# Designing a minibinder for an NHL repeat protein surface

The surface this binder covers lies on an NHL repeat containing protein-like protein from Adineta steineri, mostly near the start of the chain shown, which may be one domain of the protein. Its strands present leucine, valine and cysteine side chains, bordered by loops rich in polar and charged residues.

Target sequence: MNVSSSCSDLFVDINNTLYCSIPQHQVLKRSLNDSVIASNRVAAGTGKGGSASNQLGGPRGIFVNVNLDLYVADFFNHRVQLFQSGESKGITVAGSESLNPTITLRLPTGIILDAEKYLFIVDQGKSRIVSSGLNGFRCLVGCYGKGSQSNQLNNPSSLSFDRYGNMFVTDQYNDRIQKFLLMKDSFGKLKKS

Starting binder, 63 residues: MKIDDDRLEIVSGGKVALILERVGKDRYKITFPKQGISAEKSKSAAEAIVKKAMELYEKEERR

Computed backbone of the complex, before any changes:
Amino acid sequence: MNVSSSCSDLFVDINNTLYCSIPQHQVLKRSLNDSVIASNRVAAGTGKGGSASNQLGGPRGIFVNVNLDLYVADFFNHRVQLFQSGESKGITVAGSESLNPTITLRLPTGIILDAEKYLFIVDQGKSRIVSSGLNGFRCLVGCYGKGSQSNQLNNPSSLSFDRYGNMFVTDQYNDRIQKFLLMKDSFGKLKKS
Amino acid sequence: MKIDDDRLEIVSGGKVALILERVGKDRYKITFPKQGISAEKSKSAAEAIVKKAMELYEKEERR
């Protein structure tokens, strides 16, 4: 591989394909299998920065579901794009250009889907976590401004789930990791553990 | 899988397939040398990736 070594994010899918988002406006992919000798392939983005459906602007967080559909936090375009397997054009699933938007995003970074297919987004520019729900996207954490209190975040950079479904948020400018227990009730509330 | 050391290597086919290095409080650098790719991840995200890589390379060693 001839590429510079650093990805903005990486992800390994169920087929052991490694995905790497790069500042050059693409998501690249390559097999982890020792028996495959191949250069990087393009999973998303033309390499020219922009906001067209086949373009990306400084992609950050990525997630690949079991159907090999690729979700991309399209950082400079303030949106999350979905590239279905085999498609070069993305569908805006979050942000002002999505169908029936309920929130706007600002410089989204981390993204993940839970086991029930709800999408969680680190809305870094607004120092909050948002998620999809029955009536569109809503704020879960950090909903009243950035800060260092236990219910606040400051420039969060990423999130992940462990095998028990707990959500961990890198609360970057507070120099801490916050753990949230995902508790579902009739309103889909998330509780800090 | 827990990451307690400052550095972990996974070997497959006689070559280093994954390197994990602690680079900060909750910052870990994961490198895939054969692919020439690296990224920084939180501890929990790094653990998930390392677990997948170990499962892959254990299956390949059985062949």

All structures and outcomes here are predictions from a model, and none has been checked by experiment.

In the starting complex, the binder's strand 4 pairs with the target backbone at Ser5 and Cys7, the loop before that strand meets target Arg30 to Asp34, and the binder's helix crosses target Leu10, Val12 and Asn16. Each round makes changes to the template, the best design so far, and is compared with it. The starting binder is the first template.

## The strands around target Leu10 and Leu18

Round 1. Under Q35M, K41F and I49L, predicted binding is far worse, and the template stays. Binder Gln35 lies against target Arg30 and Leu32 and hydrogen-bonds to the Ser31 backbone, binder Lys41 pairs with target Asp9, and binder Ile49 rests on target Leu10. Methionine and phenylalanine lack the polar groups for those bonds, but the variant cannot be placed reliably, so the cause is uncertain.

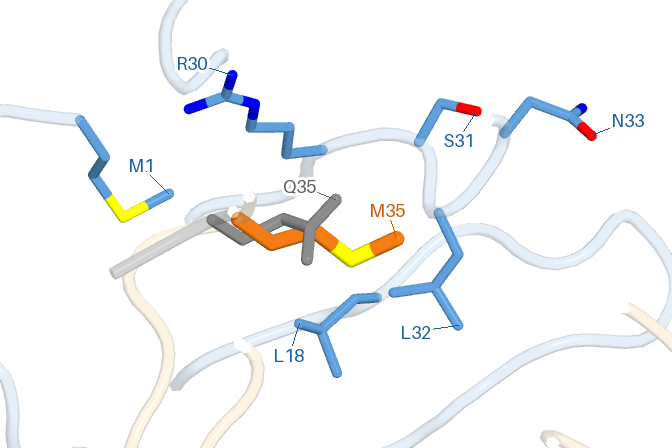
Q35M laid onto the template's pose near target Arg30, Ser31 and Leu32, with the old side chain gray, the new one orange and target residues blue. These views use one predicted model apiece and draw its polar contacts as dashes; only those that persist from model to model count as bonds in the text.

Round 2 tries F32W. Predicted verdict: a large loss. Binder Phe32, on strand 3, sits against target Leu18 and Leu32, and with tryptophan no dependable complex emerges. Both side chains are aromatic, so this lone change suggests that the larger indole does not fit the available space. Phenylalanine stays.

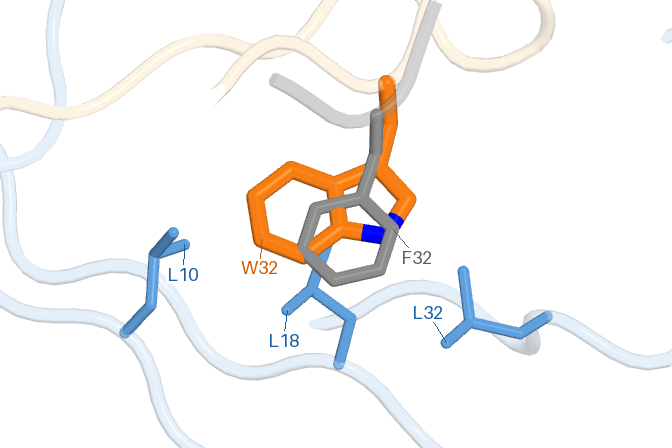
F32W beside target Leu10, Leu18 and Leu32.

Round 3. The A39W, K41N and S44Y changes severely compromise predicted affinity and are dropped. In the template, binder Ala39 fits against target Cys7 and Leu10, while binder Lys41 and Ser44 bond to target Asp9 and Ser160, respectively. The variant finds no settled position. Tryptophan may crowd a space that suits a methyl group, though disturbing either polar bond could also matter.

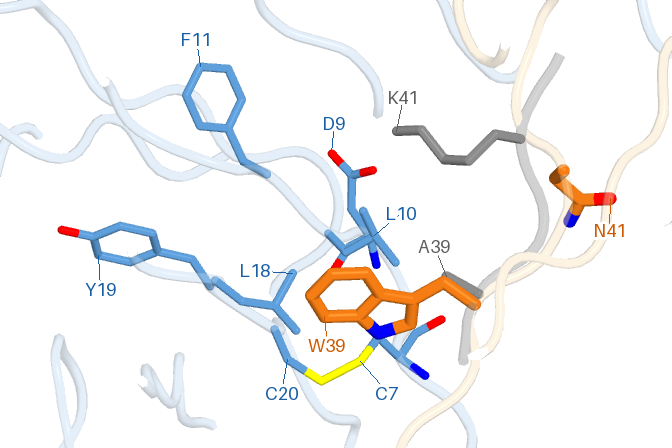
A39W and K41N laid onto the template's pose, with target Cys7, Asp9 and Leu10.

Round 4. Under G13H, K41W and K52W, modelled binding is much worse, so none is kept. Binder Gly13 has no lasting target contact, binder Lys41 bridges to target Asp9, and binder Lys52 leans on target Val12. Added bulk or a less flexible loop could be responsible, but the new geometry is too uncertain to tell.

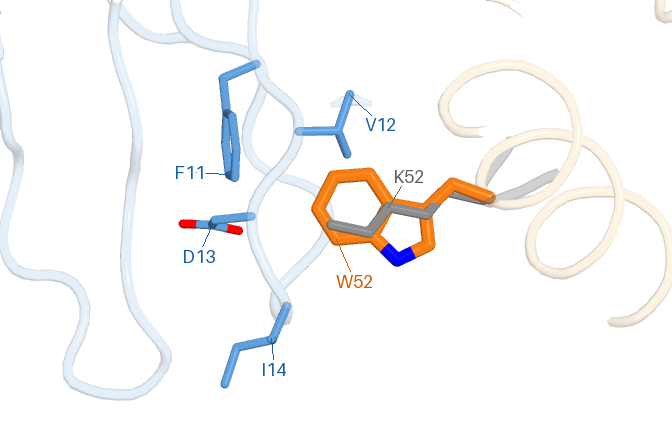
K52W overlaid on the template's pose, near target Phe11, Val12, Asp13 and Ile14.

## The helix end beside target Leu32 to Asp34

Round 5 tries Y57L. Computed verdict: a large loss, and tyrosine stays. Binder Tyr57 only grazes target Leu32 and Asp34, yet the leucine variant has no trustworthy placement. Such light contacts do not explain the result; the ring may help support the binder's own fold.

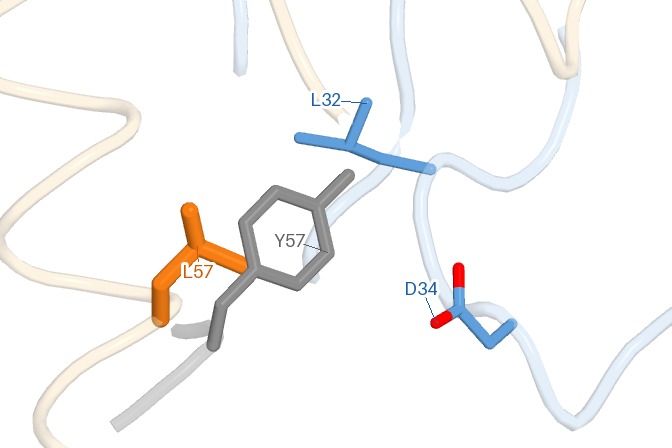
Y57L next to target Leu32 and Asp34.

Round 6. The I37L, S42V and E60L changes sharply reduce expected affinity and are discarded. Binder Ile37 nestles among target Cys7, Leu18 and Cys20, binder Ser42 brushes target Ser160, and binder Glu60 sits near the like charge of target Asp34. No reliable new contacts can be read. Leucine branches differently from isoleucine and may fit position 37 poorly, but that change is not isolated.

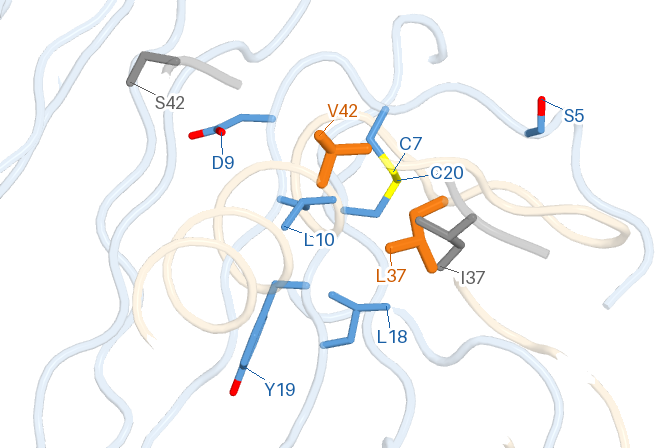
I37L and S42V laid onto the template's pose, with target Cys7, Asp9, Leu18 and Cys20.

Round 7. Under S12N, L56T and E60K, predicted binding is about the same, and the template stands. Binder Asn12 loses the serine's hydrogen bond to target Asp34. Binder Thr56 keeps the leucine's contacts with target Asn16 and Leu32 and adds a hydrogen bond to the former. Binder Lys60 removes the like-charge pairing but only skims the target loop. These effects may cancel, or each may be small.

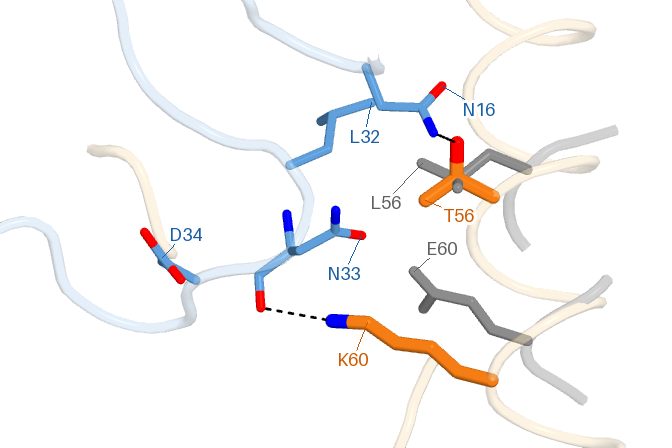
L56T and E60K alongside target Asn16, Leu32, Asn33 and Asp34.

## The binder's loop and strand 4

Round 8 tries Q35D with E60Q. Predicted verdict: a large loss, and neither is kept. Glutamine at binder position 60 removes a negative charge near target Asp34, which should be harmless. The shorter, charged Asp35 seems the likelier problem, as it may not reproduce the binder's fit against target Arg30, Ser31 and Leu32. Without a well-defined complex, this remains an inference.

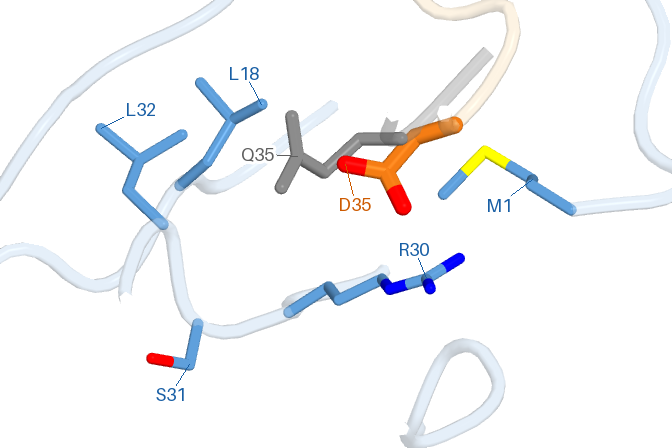
Q35D overlaid on the template's pose, near target Leu18, Arg30, Ser31 and Leu32.

Round 9. The K34R, A39I and S42D changes greatly weaken modelled affinity, leaving the template as it is. Binder Lys34 forms a salt bridge with target Asp34, and binder Ser42 hardly reaches target Ser160. The variant's placement is unresolved. As in round 3, a larger residue replaces binder Ala39 against target Cys7 and Leu10, so crowding is plausible but unproven.

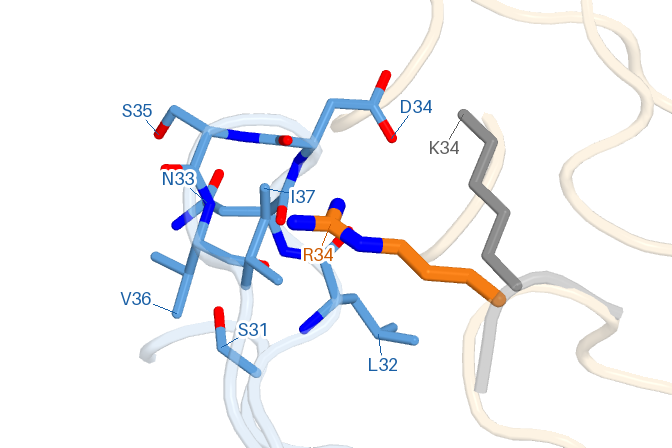
K34R laid onto the template's pose, beside target Ser31 through Ile37.

Round 10. Under S38T and K41Y, computed binding is far worse, and both are dropped. Binder Ser38 makes the backbone hydrogen bonds to target Ser5 and Cys7, and threonine's extra methyl might disturb that pairing. Tyrosine at binder position 41 also gives up the charge facing target Asp9. The variant yields no clear arrangement that would separate these explanations.

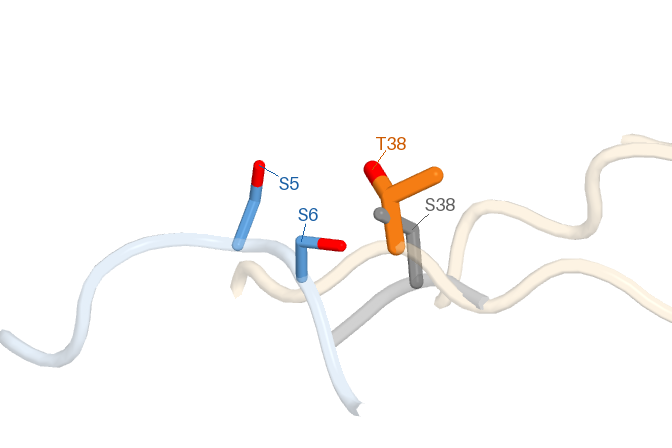
S38T overlaid on the template's pose, with target Ser5 and Ser6.

Round 11 tries G36Y. Predicted verdict: a gain, and this variant becomes the template. Binder Gly36 makes only glancing contact with target Val3, Ser4 and Ser5. The tyrosine rests against target Val3, and its backbone hydrogen-bonds to that of target Ser5. The benefit probably comes from covering a nonpolar side chain, extending the strand pairing, or both.

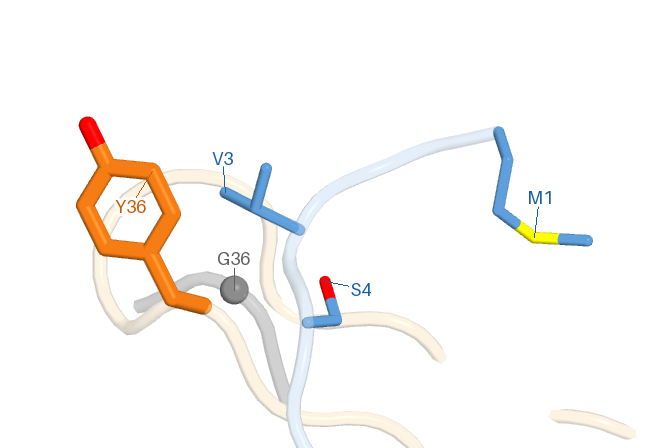
G36Y near target Met1, Val3 and Ser4.

## The flanks at target Asn16 and Asp9

Round 12. The L56S change leaves predicted affinity about level and is not adopted. Binder Leu56 touches target Asn16 and Leu32; serine keeps the first contact and hydrogen-bonds to target Asn33. Elsewhere, binder Lys34 loses its salt bridge, binder Gln35 leaves target Leu32, and binder Lys52 loses a hydrogen bond to the target's Asp13 backbone. The nearby target asparagines may explain why a small polar residue is tolerated here.

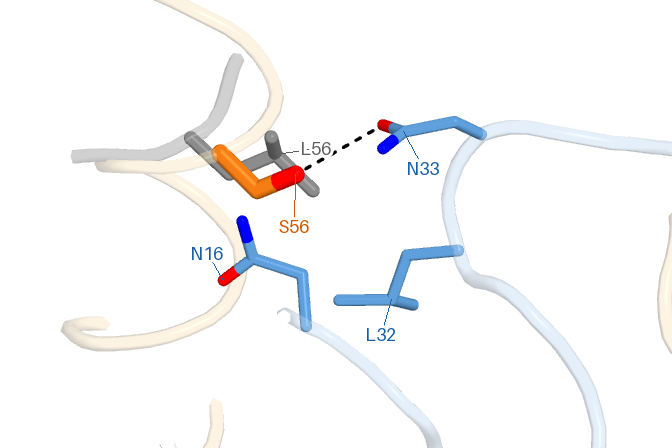
L56S with target Asn16, Leu32 and Asn33.

Round 13. Under K34I and K41L, modelled binding is better, and both join Tyr36 in the template. The salt bridges to target Asp34 and Asp9 disappear. Binder Ile34 finds no steady partner, but binder Leu41 settles on target Leu10 and binder Ile49 gains target Phe11. Binder Gln35 loses contact with target Leu18, and binder Lys52 its bond to target Asp13. Better nonpolar coverage may outweigh these losses, although neither change is tested alone.

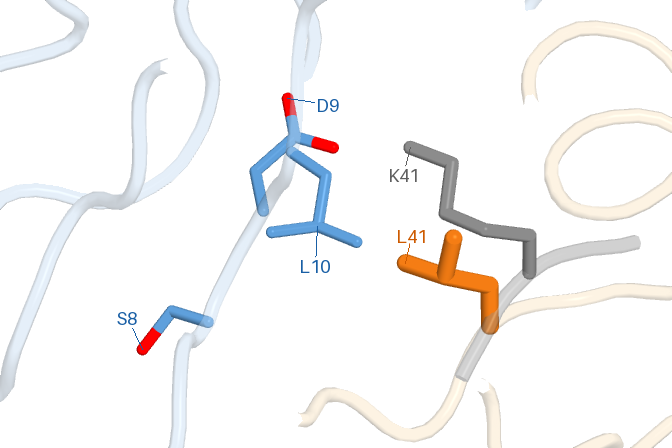
K41L beside target Ser8, Asp9 and Leu10.

Round 14 tries I34K, Y36G and L56F. Computed verdict: a gain, and all three enter the template, which retains Leu41. Binder Lys34 regains its bridge to target Asp34. Binder Gly36 gives up the ring's contact, by now with target Ser4, yet keeps the backbone bond to target Ser5, so that bond does not require tyrosine. Binder Phe56 reaches target Asn33 as well as Asn16 and Leu32. Its broader face may help, but the reversions could contribute too.

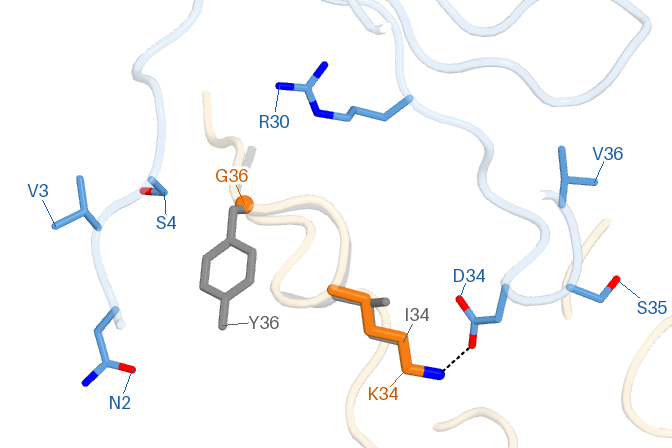
Y36G and I34K, with target Val3, Ser4, Arg30 and Asp34.

## The rim around target Arg30 and Leu32

Round 15. The Q35R change severely compromises predicted affinity and is rejected. Binder Arg35 still touches target Leu32 but loses the glutamine's contact with target Arg30 and its bond to the Ser31 backbone. The binder shifts, and its Gly36, Ile37 and Ile49 part from target Ser5, Cys20 and Val12, respectively. A longer, positive side chain beside target Arg30 probably fits badly enough to unseat the wider interface.

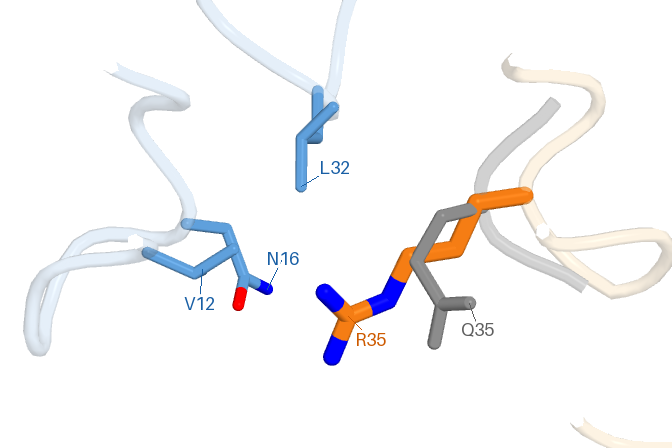
Q35R with the old binder laid onto the new pose, near target Val12, Asn16 and Leu32.

Round 16. Under S38T, K52L and F56I, expected binding is far worse, and the template holds. The changes affect the strand pairing at target Ser5 and Cys7 and the helix contacts with target Val12, Asn16, Leu32 and Asn33. No credible complex results. S38T also appears in the loss of round 10, which makes it suspect, though it has company both times.

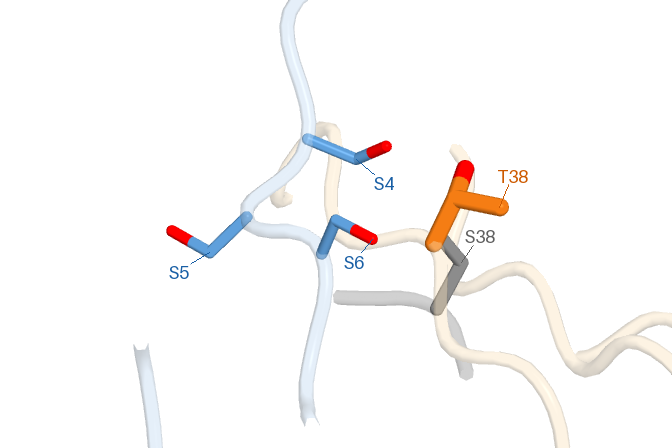
S38T laid onto the template's pose, beside target Ser4, Ser5 and Ser6.

Round 17 tries Q35Y, I37V and K52Q. Predicted verdict: a large loss, with nothing carried forward. Tyrosine replaces the binder amide that bonds to target Ser31, valine offers less bulk to target Cys7, Leu18 and Cys20, and glutamine shortens the side chain lying on target Val12. Any of these could matter, and the variant's position is too doubtful to show which.

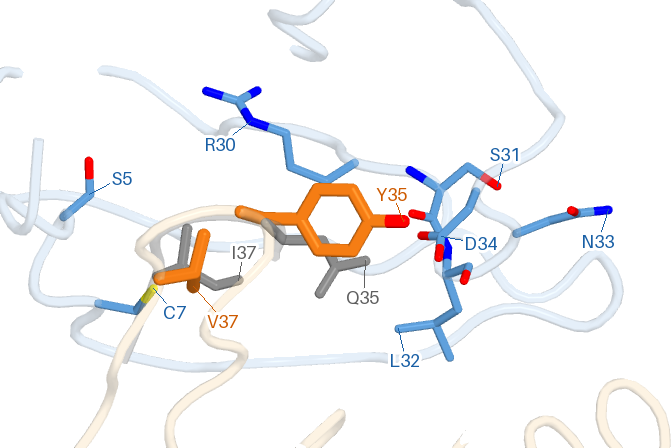
Q35Y and I37V overlaid on the template's pose, with target Cys7, Arg30, Ser31 and Leu32.

Round 18. The K34R and Y57F changes lower modelled affinity and are not kept. Binder Arg34 remains positive but loses the salt bridge, only brushing target Asp34 and its neighbours. Binder Phe57 loses the tyrosine's faint contact with target Leu32. Binder Gln35 gains contact with target Leu18 and hydrogen bonds to target Arg30 and Leu32, apparently without compensating. Either the broken bridge or the missing hydroxyl could be responsible.

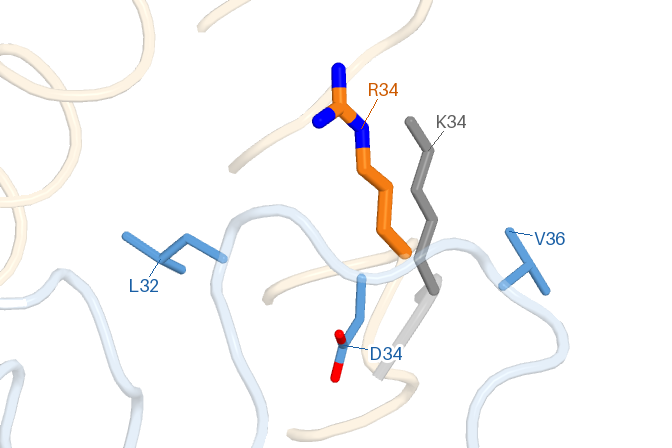
K34R near target Leu32, Asp34 and Val36.

## The whole interface

The best design is the template from round 14: MKIDDDRLEIVSGGKVALILERVGKDRYKITFPKQGISAELSKSAAEAIVKKAMEFYEKEERR

It differs from the start only by K41L and L56F, since binder positions 34 and 36 return to their original residues. Together, the two changes give far better predicted binding and a confidently modelled interface.

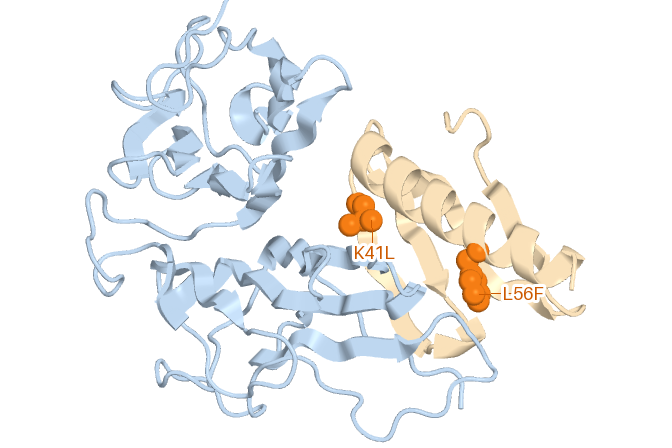
The final complex, with the target pale blue, the binder pale orange and the side chains changed by K41L and L56F as orange spheres.

The predictions favor a paired strand beside a closely fitted nonpolar core. Binder Gly36 and Ser38 supply backbone bonds to the target's Ser5 to Cys7 stretch. Binder Phe32 covers target Leu18 and Leu32, and binder Ile37 fits among target Cys7, Leu18 and Cys20. The binder's small Ala39 and aliphatic Ile30, Leu41 and Ile49 gather around target Leu10.

At the rim, they favor a neutral amide at binder Gln35 for the target's Ser31 backbone, and retain the long side chain of binder Lys52 over target Val12. Binder position 56 tolerates small polar residues, but the best design has phenylalanine there, spanning target Asn16, Leu32 and Asn33. Binder Lys34 suits target Asp34, though its salt bridge appears dispensable.

The clearest changes to avoid are F32W, Q35R and Y57L, each a large predicted loss alone. Other replacements for binder Gln35, bulk at position 39, aromatics at 41, arginine at 34 and even conservative swaps at 37 or 38 also deserve caution, although their losses are seen only in combination with other changes.